# Mutants of a minibinder against the major tail protein

The target is the major tail protein.

Target sequence: MASRPIDARGWIFEVRDAEATTETWLPIGLLTSWNRNESENEETADTTTNDSEGYYSQDVMQRGAIIEVEGLYAQVTSGTPDPGQAYIDNEWAYRLGADSQNEIRWRHKTQSVWVIWDATVTPGEQSGGTNDKTSWGATFTRCGKPRTAPVAGGGTT

Starting binder sequence: SSYKDMSPEEFRELAADQMQIYIDTYEDTDPELAEKFRQIKAGTYNPPDFDPNDINSFLAWFARAFQ

Co-folded model of the target and the binder:
Amino acid sequence: MASRPIDARGWIFEVRDAEATTETWLPIGLLTSWNRNESENEETADTTTNDSEGYYSQDVMQRGAIIEVEGLYAQVTSGTPDPGQAYIDNEWAYRLGADSQNEIRWRHKTQSVWVIWDATVTPGEQSGGTNDKTSWGATFTRCGKPRTAPVAGGGTT
Amino acid sequence: SSYKDMSPEEFRELAADQMQIYIDTYEDTDPELAEKFRQIKAGTYNPPDFDPNDINSFLAWFARAFQ
């Protein structure tokens, strides 16, 4: 129970289409659960510097966070028509090195502000046949500090 | 997978929320597709008996949620 993912109903996740010429966010649809772990990949260092007046024996050198999402995969002959799942599976997951980061944003439908992450993605494995419910998943690892932005013109649900 | 524990009612609510997201996504760029999602949400979509188009299979998948 304590580590159980959160029901995704009411939560909105989108991925930035980095190839679009205008700001374009693709909904990552069909999510059933999600979870965020803020302490994942957190690292600390023993500081021997006096930058903190000699009080701090340790600084946080890396703040890591992940979001795991899980949902339904509506597979048709050529994969999924869900725009966010398709972008992750077919575009983002193939990007490497310095090109491996992309933006995601998320919020509860009752909120007027997006949280935005630069992140890398690890897609989950998928299986299934035509018309069968199968699982889809992805893990987003935050790069750097999160940002926020107001919901433009459509903060209602 | 948590979706296997989902009741038919819970699935229908998820599908309704998802239909609204797709309507909002496509209404400017593909209004004919957005209208099909509106019909699915309203329970009035009638998928064709035969259609090799992958999008129609996707729409039929959702339409079962509203039966």
């Amino acid at each position: 129970m304590a580590s159980r993912p959160i029901d995704a109903r009411g939560w909105i996740f989108e991925v930035r289409d980095a190839e679009a010429t205008t700001e374009t966010w693709l909904p990552i649809g069909l999510l059933t659960s999600w979870n965020r772990n803020e302490s994942e990949n957190e690292e600390t260092a023993d500081t021997t510097t006096n930058d903190s007046e000699g009080y701090y024996s340790q600084d946080v050198m890396q703040r890591g966070a992940i979001i795991e999402v899980e949902g339904l995969y509506a597979q048709v002959t050529s994969g999924t028509p869900d725009p966010g799942q398709a972008y992750i599976d077919n575009e983002w997951a193939y990007r490497l090195g310095a090109d491996s980061q992309n933006e995601i944003r998320w919020r509860h439908k009752t909120q007027s502000v997006w949280v935005i992450w630069d992140a890398t993605v690890t897609p989950g494995e998928q299986s299934g046949g035509t018309n069968d419910k199968t699982s889809w998943g992805a893990t987003f690892t935050r790069c750097g500090k999160p940002r926020t932005a107001p919901v433009a013109g459509g903060g209602t649900t | 997978s948590s979706y296997k524990d989902m009741s038919p009612e819970e699935f229908r609510e998820l599908a309704a929320d998802q239909m609204q997201i797709y309507i909002d996504t496509y209404e400017d760029t593909d209004p004919e597709l957005a209208e099909k999602f509106r019909q699915i949400k309203a329970g009035t979509y009638n998928p064709p008996d035969f259609d090799p188009n992958d999008i129609n299979s996707f729409l039929a998948w959702f339409a079962r949620a509203f039966q």

All structures and changes in binding described here come from computation, and none has been measured.

## Helix 2 and the binder's C-terminal end

With I40A, predicted affinity rises sharply over the starting design, and this mutant becomes the running best. Neither side chain at this helix 2 position makes lasting contact with the target, but the binder settles differently. Its E10 gains a salt bridge to target R9, while its M6 leaves target T32 and its Y22 leaves target P83. The benefit is presumably indirect, perhaps arising from how the helices fit together.

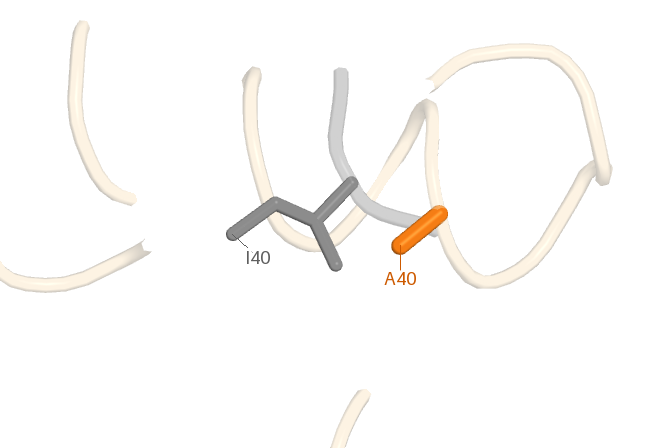
I40A, with no target residue near enough to draw; close-ups show old side chains in gray, new ones in orange and target residues in blue. Throughout, dashed lines are the polar contacts of just the one model drawn; the text follows the consensus of the predictions, so the two can differ.

F66Q, in helix 3, is expected to hurt greatly. Binder F66 rests against target P81, whereas the glutamine mutant cannot be placed reliably on the target. Aromatic rings stack well against proline, and a flexible, polar amide is probably a poor substitute.

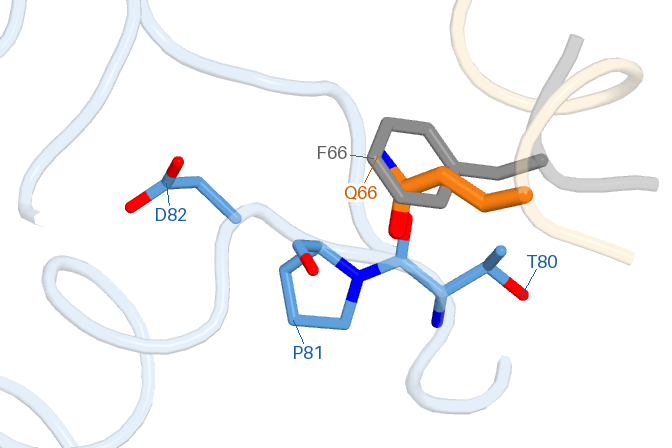
F66Q beside target T80, P81 and D82.

## Helix 1 and position 66

The mutant combining E9D, F11L and E32A ranks better, and all three mutations are carried forward. Binder positions 9 and 32 have no persistent target contact before or after. At position 11, leucine only grazes target L72, which the phenylalanine lay against. Farther away, binder Y22 and F66 both gain contact with target P83. That may account for the improvement, though no single mutation can be credited.

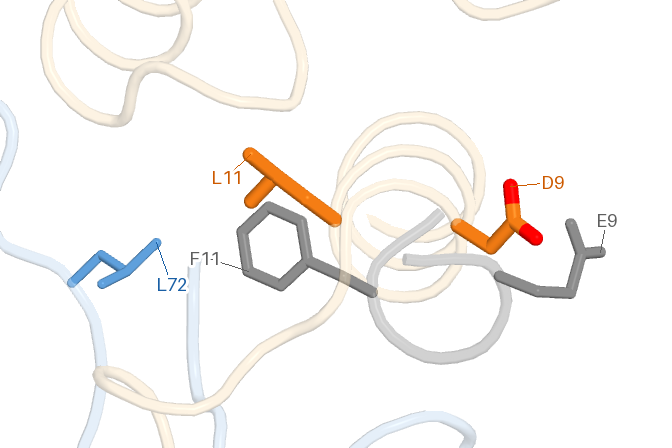
F11L and E9D, shown with target L72.

Together, S2D, L14F and F66Q are predicted to weaken binding severely. Binder position 2 stays clear of the target. In helix 1, F14 fills out against target R9, L30, L31, T32 and L72, where leucine made at most light contact. Binder Q66, however, gives up target P81 and P83 and merely brushes T80. Since F66Q is damaging alone, it is the likeliest cause.

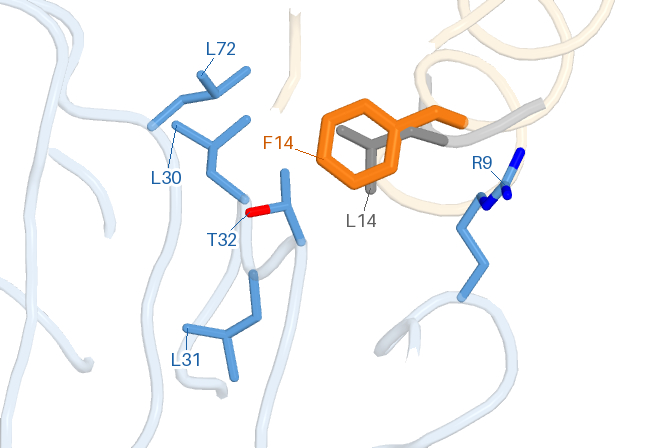
L14F among target R9, L30, L31, T32 and L72.

Predicted affinity falls steeply with P52A and F66L. Binder loop position 52 does not engage the target in either form. Binder L66 lies against target T80 and P81 and hydrogen-bonds to T80 through its backbone, but no longer reaches P83. Hydrophobicity alone may be insufficient here, although removing the loop proline could also cost rigidity.

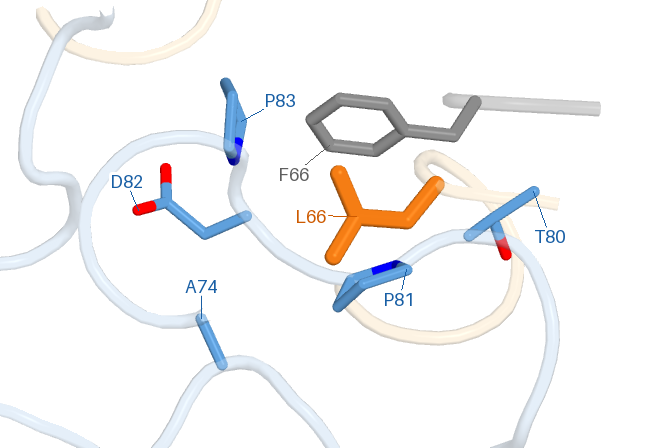
F66L with target A74 and T80 through P83.

## Around target R9, P27 and D82

A mutant carrying E13G, Y22L and A63M ranks far worse. Its placement is uncertain, so only the old contacts are informative. Binder E13 forms a salt bridge with target R9, and binder Y22 contacts target P27 and P83 while hydrogen-bonding to D82. Binder A63 just reaches target V76 and P81. Glycine cannot form the salt bridge and tends to destabilize helices, while leucine lacks the tyrosine hydroxyl; any of these could contribute.

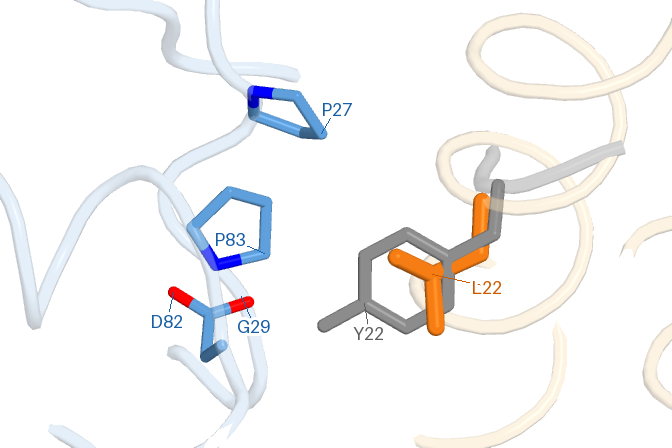
Y22L near target P27, G29, D82 and P83, with the mutant overlaid on the earlier design's pose.

Y22W alone is predicted to bind much more weakly, and yields no trustworthy arrangement of the complex. Tryptophan remains aromatic, but is bulkier and holds its hydrogen-bond donor in a different place. The site probably suits tyrosine because its ring fits between target P27 and P83 while its hydroxyl can reach D82.

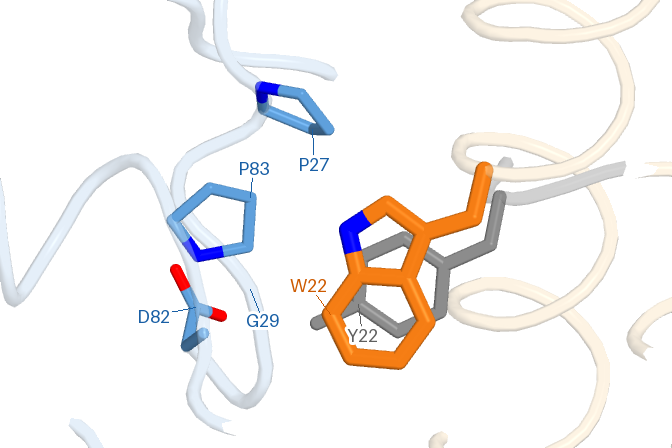
Y22W with target P27, G29, D82 and P83.

Combining Y3S, Q18L and I55W is expected to hurt badly, again leaving the binding geometry unresolved. In the running best, binder Y3 and I55 both lean on target L72, and binder Q18 lies along target G29 and L30, hydrogen-bonding to the L30 backbone. Leucine's side chain cannot make that bond, which may leave a backbone group unpaired. The size changes at positions 3 and 55 cannot be separated from this loss.

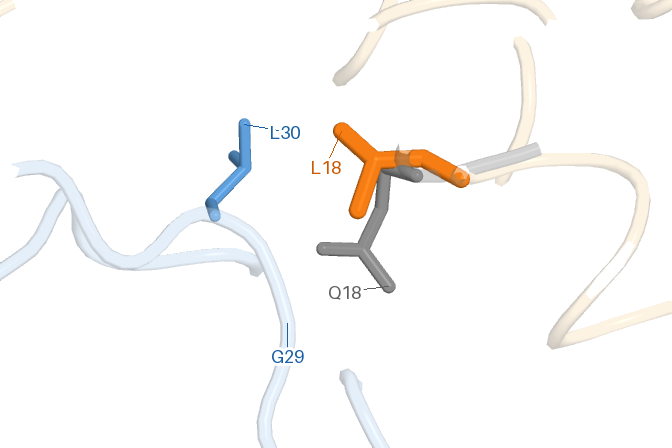
Q18L next to target G29 and L30.

E13Y, N56Q and F66Y together bring a large fall in predicted affinity. Binder Y13 loses the salt bridge to target R9 and finds no replacement. Binder Q56 skims target D132 and T134, which the asparagine did not engage. Binder Y66 sits against target T77 instead of P81 and P83, and binder Y22 also leaves P83. Losing both the charge pair and the proline contacts is a plausible explanation.

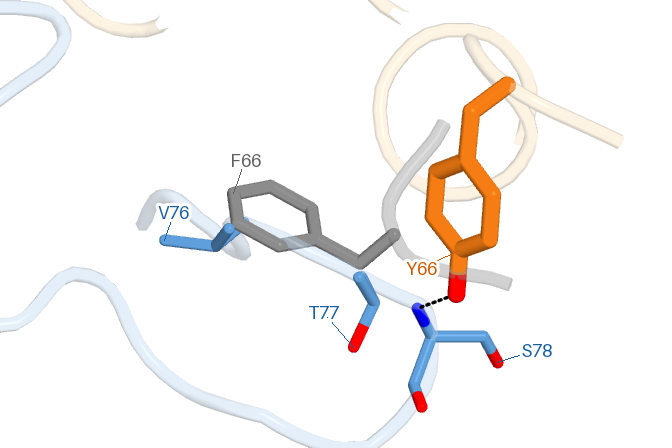
F66Y near target V76, T77 and S78, with the old binder overlaid on the new pose.

## Around target L72

The double mutant L11I and L14I ranks much worse and has no dependable docking position. Both binder leucines touch target L72 lightly, and L14 also skims target L30, L31 and T32. Such slight contacts do little to explain the result. Isoleucine branches close to the backbone, so it may disturb helix 1 or its fit within the binder.

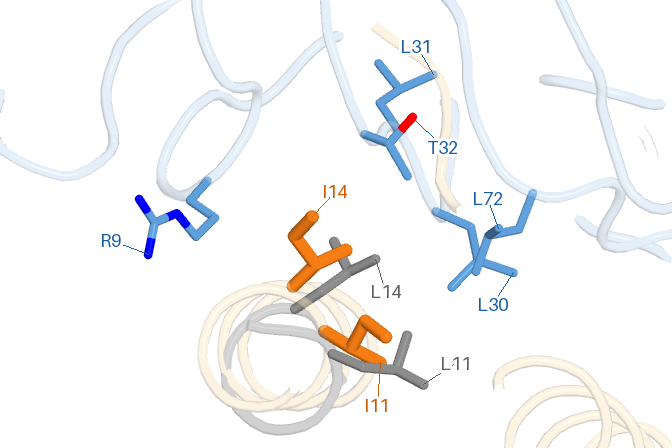
L14I and L11I with target R9, L30, L31, T32 and L72.

L59M, in helix 3, is predicted to weaken binding substantially. Leucine contacts target Y73 and A74, while methionine keeps Y73 but trades A74 for L30. Binder Y22 and F66 both lose target P83 as well. The compact, branched leucine may help seat the helix in a way that a longer side chain does not.

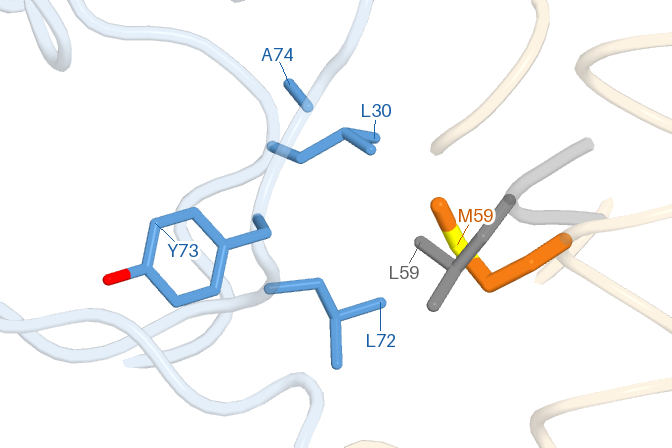
L59M among target L30, L72, Y73 and A74.

Predicted affinity drops markedly with S1M and Y3F, both in the binder's N-terminal loop. Binder S1 grazes target T32 and E70, whereas M1 makes a backbone hydrogen bond to T32. Binder F3 keeps the tyrosine's contact with target L72, but binder I55 loses its own. These modest changes do not clearly account for so large an effect.

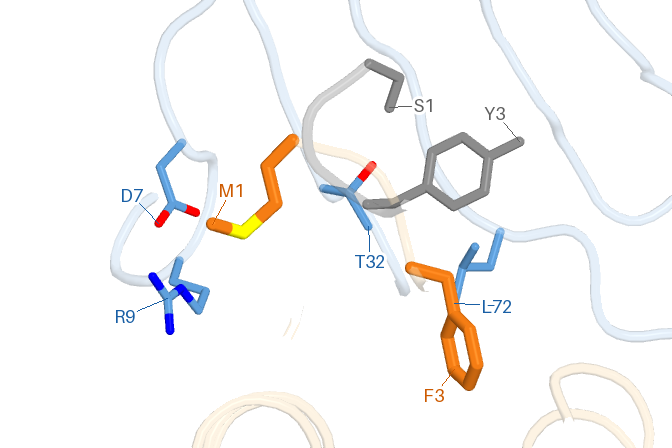
S1M and Y3F with target D7, R9, T32 and L72, the old binder superposed on the new pose.

The pairing of Y3R with L14F is predicted to bind more tightly and becomes the running best. Binder R3 only skims target L72 and T134, where tyrosine lay firmly on L72. Binder F14 turns leucine's light contacts with target L30, L31, T32 and L72 into close packing, and binder L59 gains L72. A salt bridge to target R9 passes from binder E10 to D17. The larger ring plausibly covers this mostly hydrophobic patch better, though neither mutation is tested alone. The result also suggests that L14F was not the main liability when combined with S2D and F66Q.

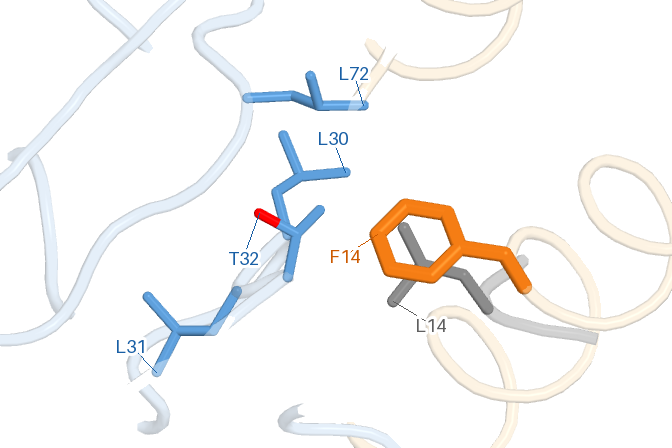
L14F against target L30, L31, T32 and L72.

## Helix 3 and the edges of the interface

T25K with F66Y is expected to hurt considerably. In helix 1, K25 keeps threonine's contact with target P27 and adds a salt bridge to target E14 and a hydrogen bond to the target W25 backbone. It also brings positive charge close to target R105, and binder I21 loses P27. Binder Y66 retains target P81 and P83 and adds a hydrogen bond to D82. Charge repulsion or the cost of burying polar groups may outweigh the new bonds.

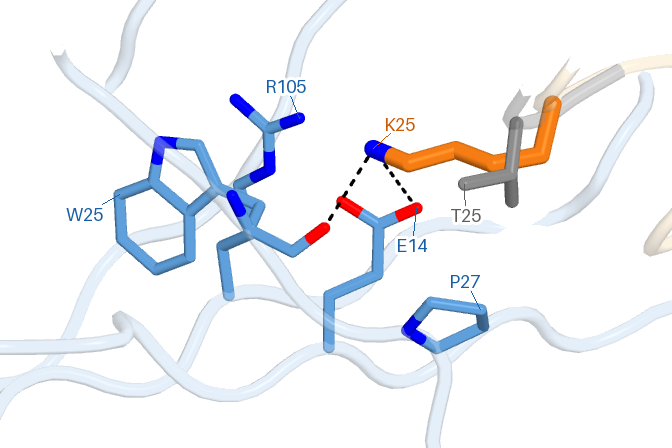
T25K with target E14, W25, P27 and R105.

With F58I, predicted affinity falls a long way. The phenylalanine in helix 3 spans target L30 and L72, but isoleucine holds no contact with the target. Binder F66 gains target D82, evidently without compensating. The ring's reach appears necessary to cover the two leucines.

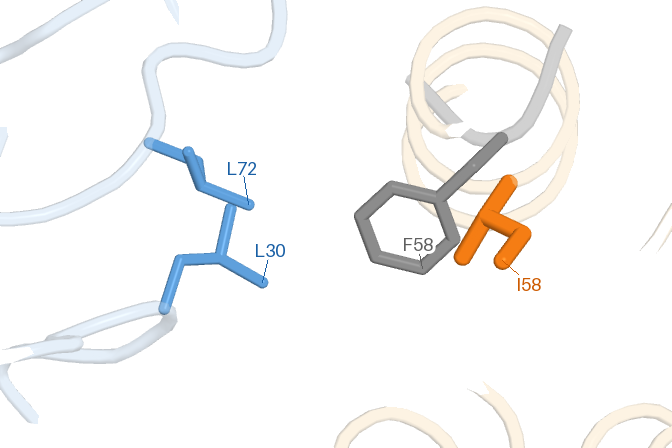
F58I beside target L30 and L72.

S2K, R3Q and A63I leave predicted affinity essentially unchanged, and the running best stands. Binder K2 brushes target P5 and E70, where serine had no contact, and binder Q3 settles on target T32 in place of arginine's light contacts with L72 and T134. Binder I63 meets target A74 and V76, whereas alanine only skimmed Q75, V76 and P81. Meanwhile, binder L59 loses target Y73 and binder E13 loses its packing against target R9. These positions may be tolerant, or gains and losses may cancel.

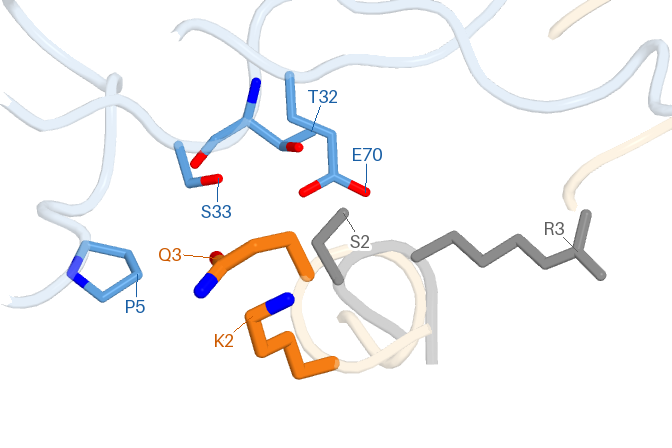
R3Q and S2K with target P5, T32, S33 and E70, the old binder superposed on the new pose.

The mutant with L59F and A63M ranks far worse. Binder L59 contacts target L72, Y73, A74 and T134, but phenylalanine keeps only L72. Binder M63 presses against target A74 and Q75, more firmly than alanine touched the target. The binder moves, its Y22 leaves target P27, and a salt bridge to target R9 returns from binder D17 to E10. As with L59M, a differently shaped side chain may unseat helix 3, though A63M could share responsibility.

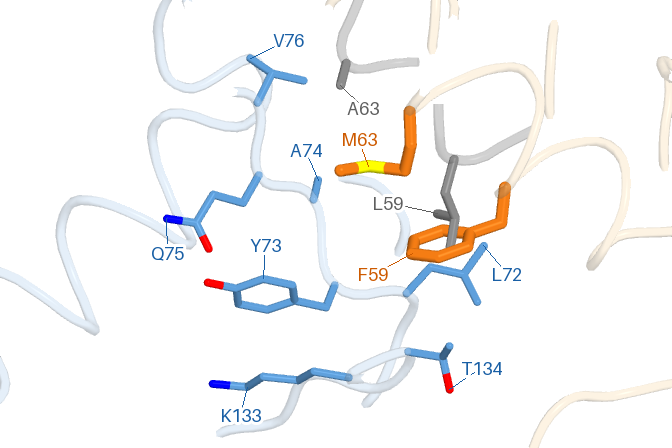
L59F and A63M with target L72 through V76, K133 and T134.

## The resulting complex

The best design overall carries Y3R, E9D, F11L, L14F, E32A and I40A. It ranks far better than the starting binder, and its interface is predicted with confidence.

Final binder sequence: SSRKDMSPDELREFAADQMQIYIDTYEDTDPALAEKFRQAKAGTYNPPDFDPNDINSFLAWFARAFQ

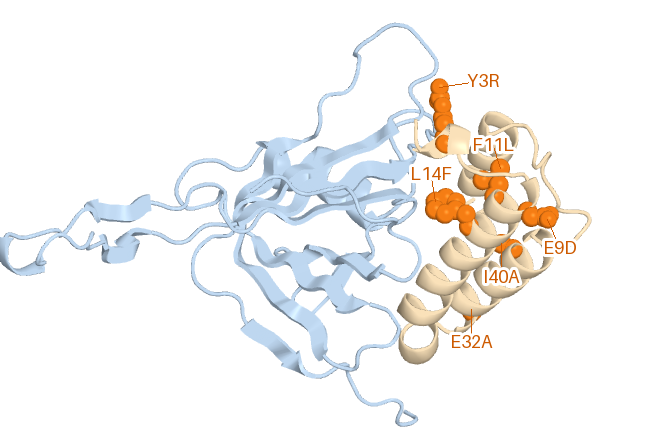
The whole final complex, with the target in pale blue, the binder in pale orange and side chains that differ from the start as orange spheres.

## What the target wants from a binder

The predictions favor hydrophobic coverage of target L30 and L72 from helices 1 and 3. Binder F14, I55, F58, L59 and F62 provide it, with the clearest evidence for phenylalanine at 58 and leucine at 59. At target P81 and P83, the predictions favor binder F66, since every mutant replacing it ranks far worse. Binder Y22 bridges target P27 and P83 and hydrogen-bonds to D82, with binder I21 and T25 also covering P27.

The favored polar contacts are acidic side chains at binder positions 13 and 17 facing target R9, and glutamine at 18 for the target L30 backbone, although none is tested in isolation. Away from the interface, alanine is favored over isoleucine at binder position 40.

The predictions argue against shrinking F58, enlarging L59 or Y22, and making position 66 polar. Less certainly, they argue against isoleucines at binder positions 11 and 14 and positive charge near target R105. Added hydrogen bonds or salt bridges do not by themselves predict tighter binding, and mutants that pull the binder's rings away from the target's prolines usually rank worse.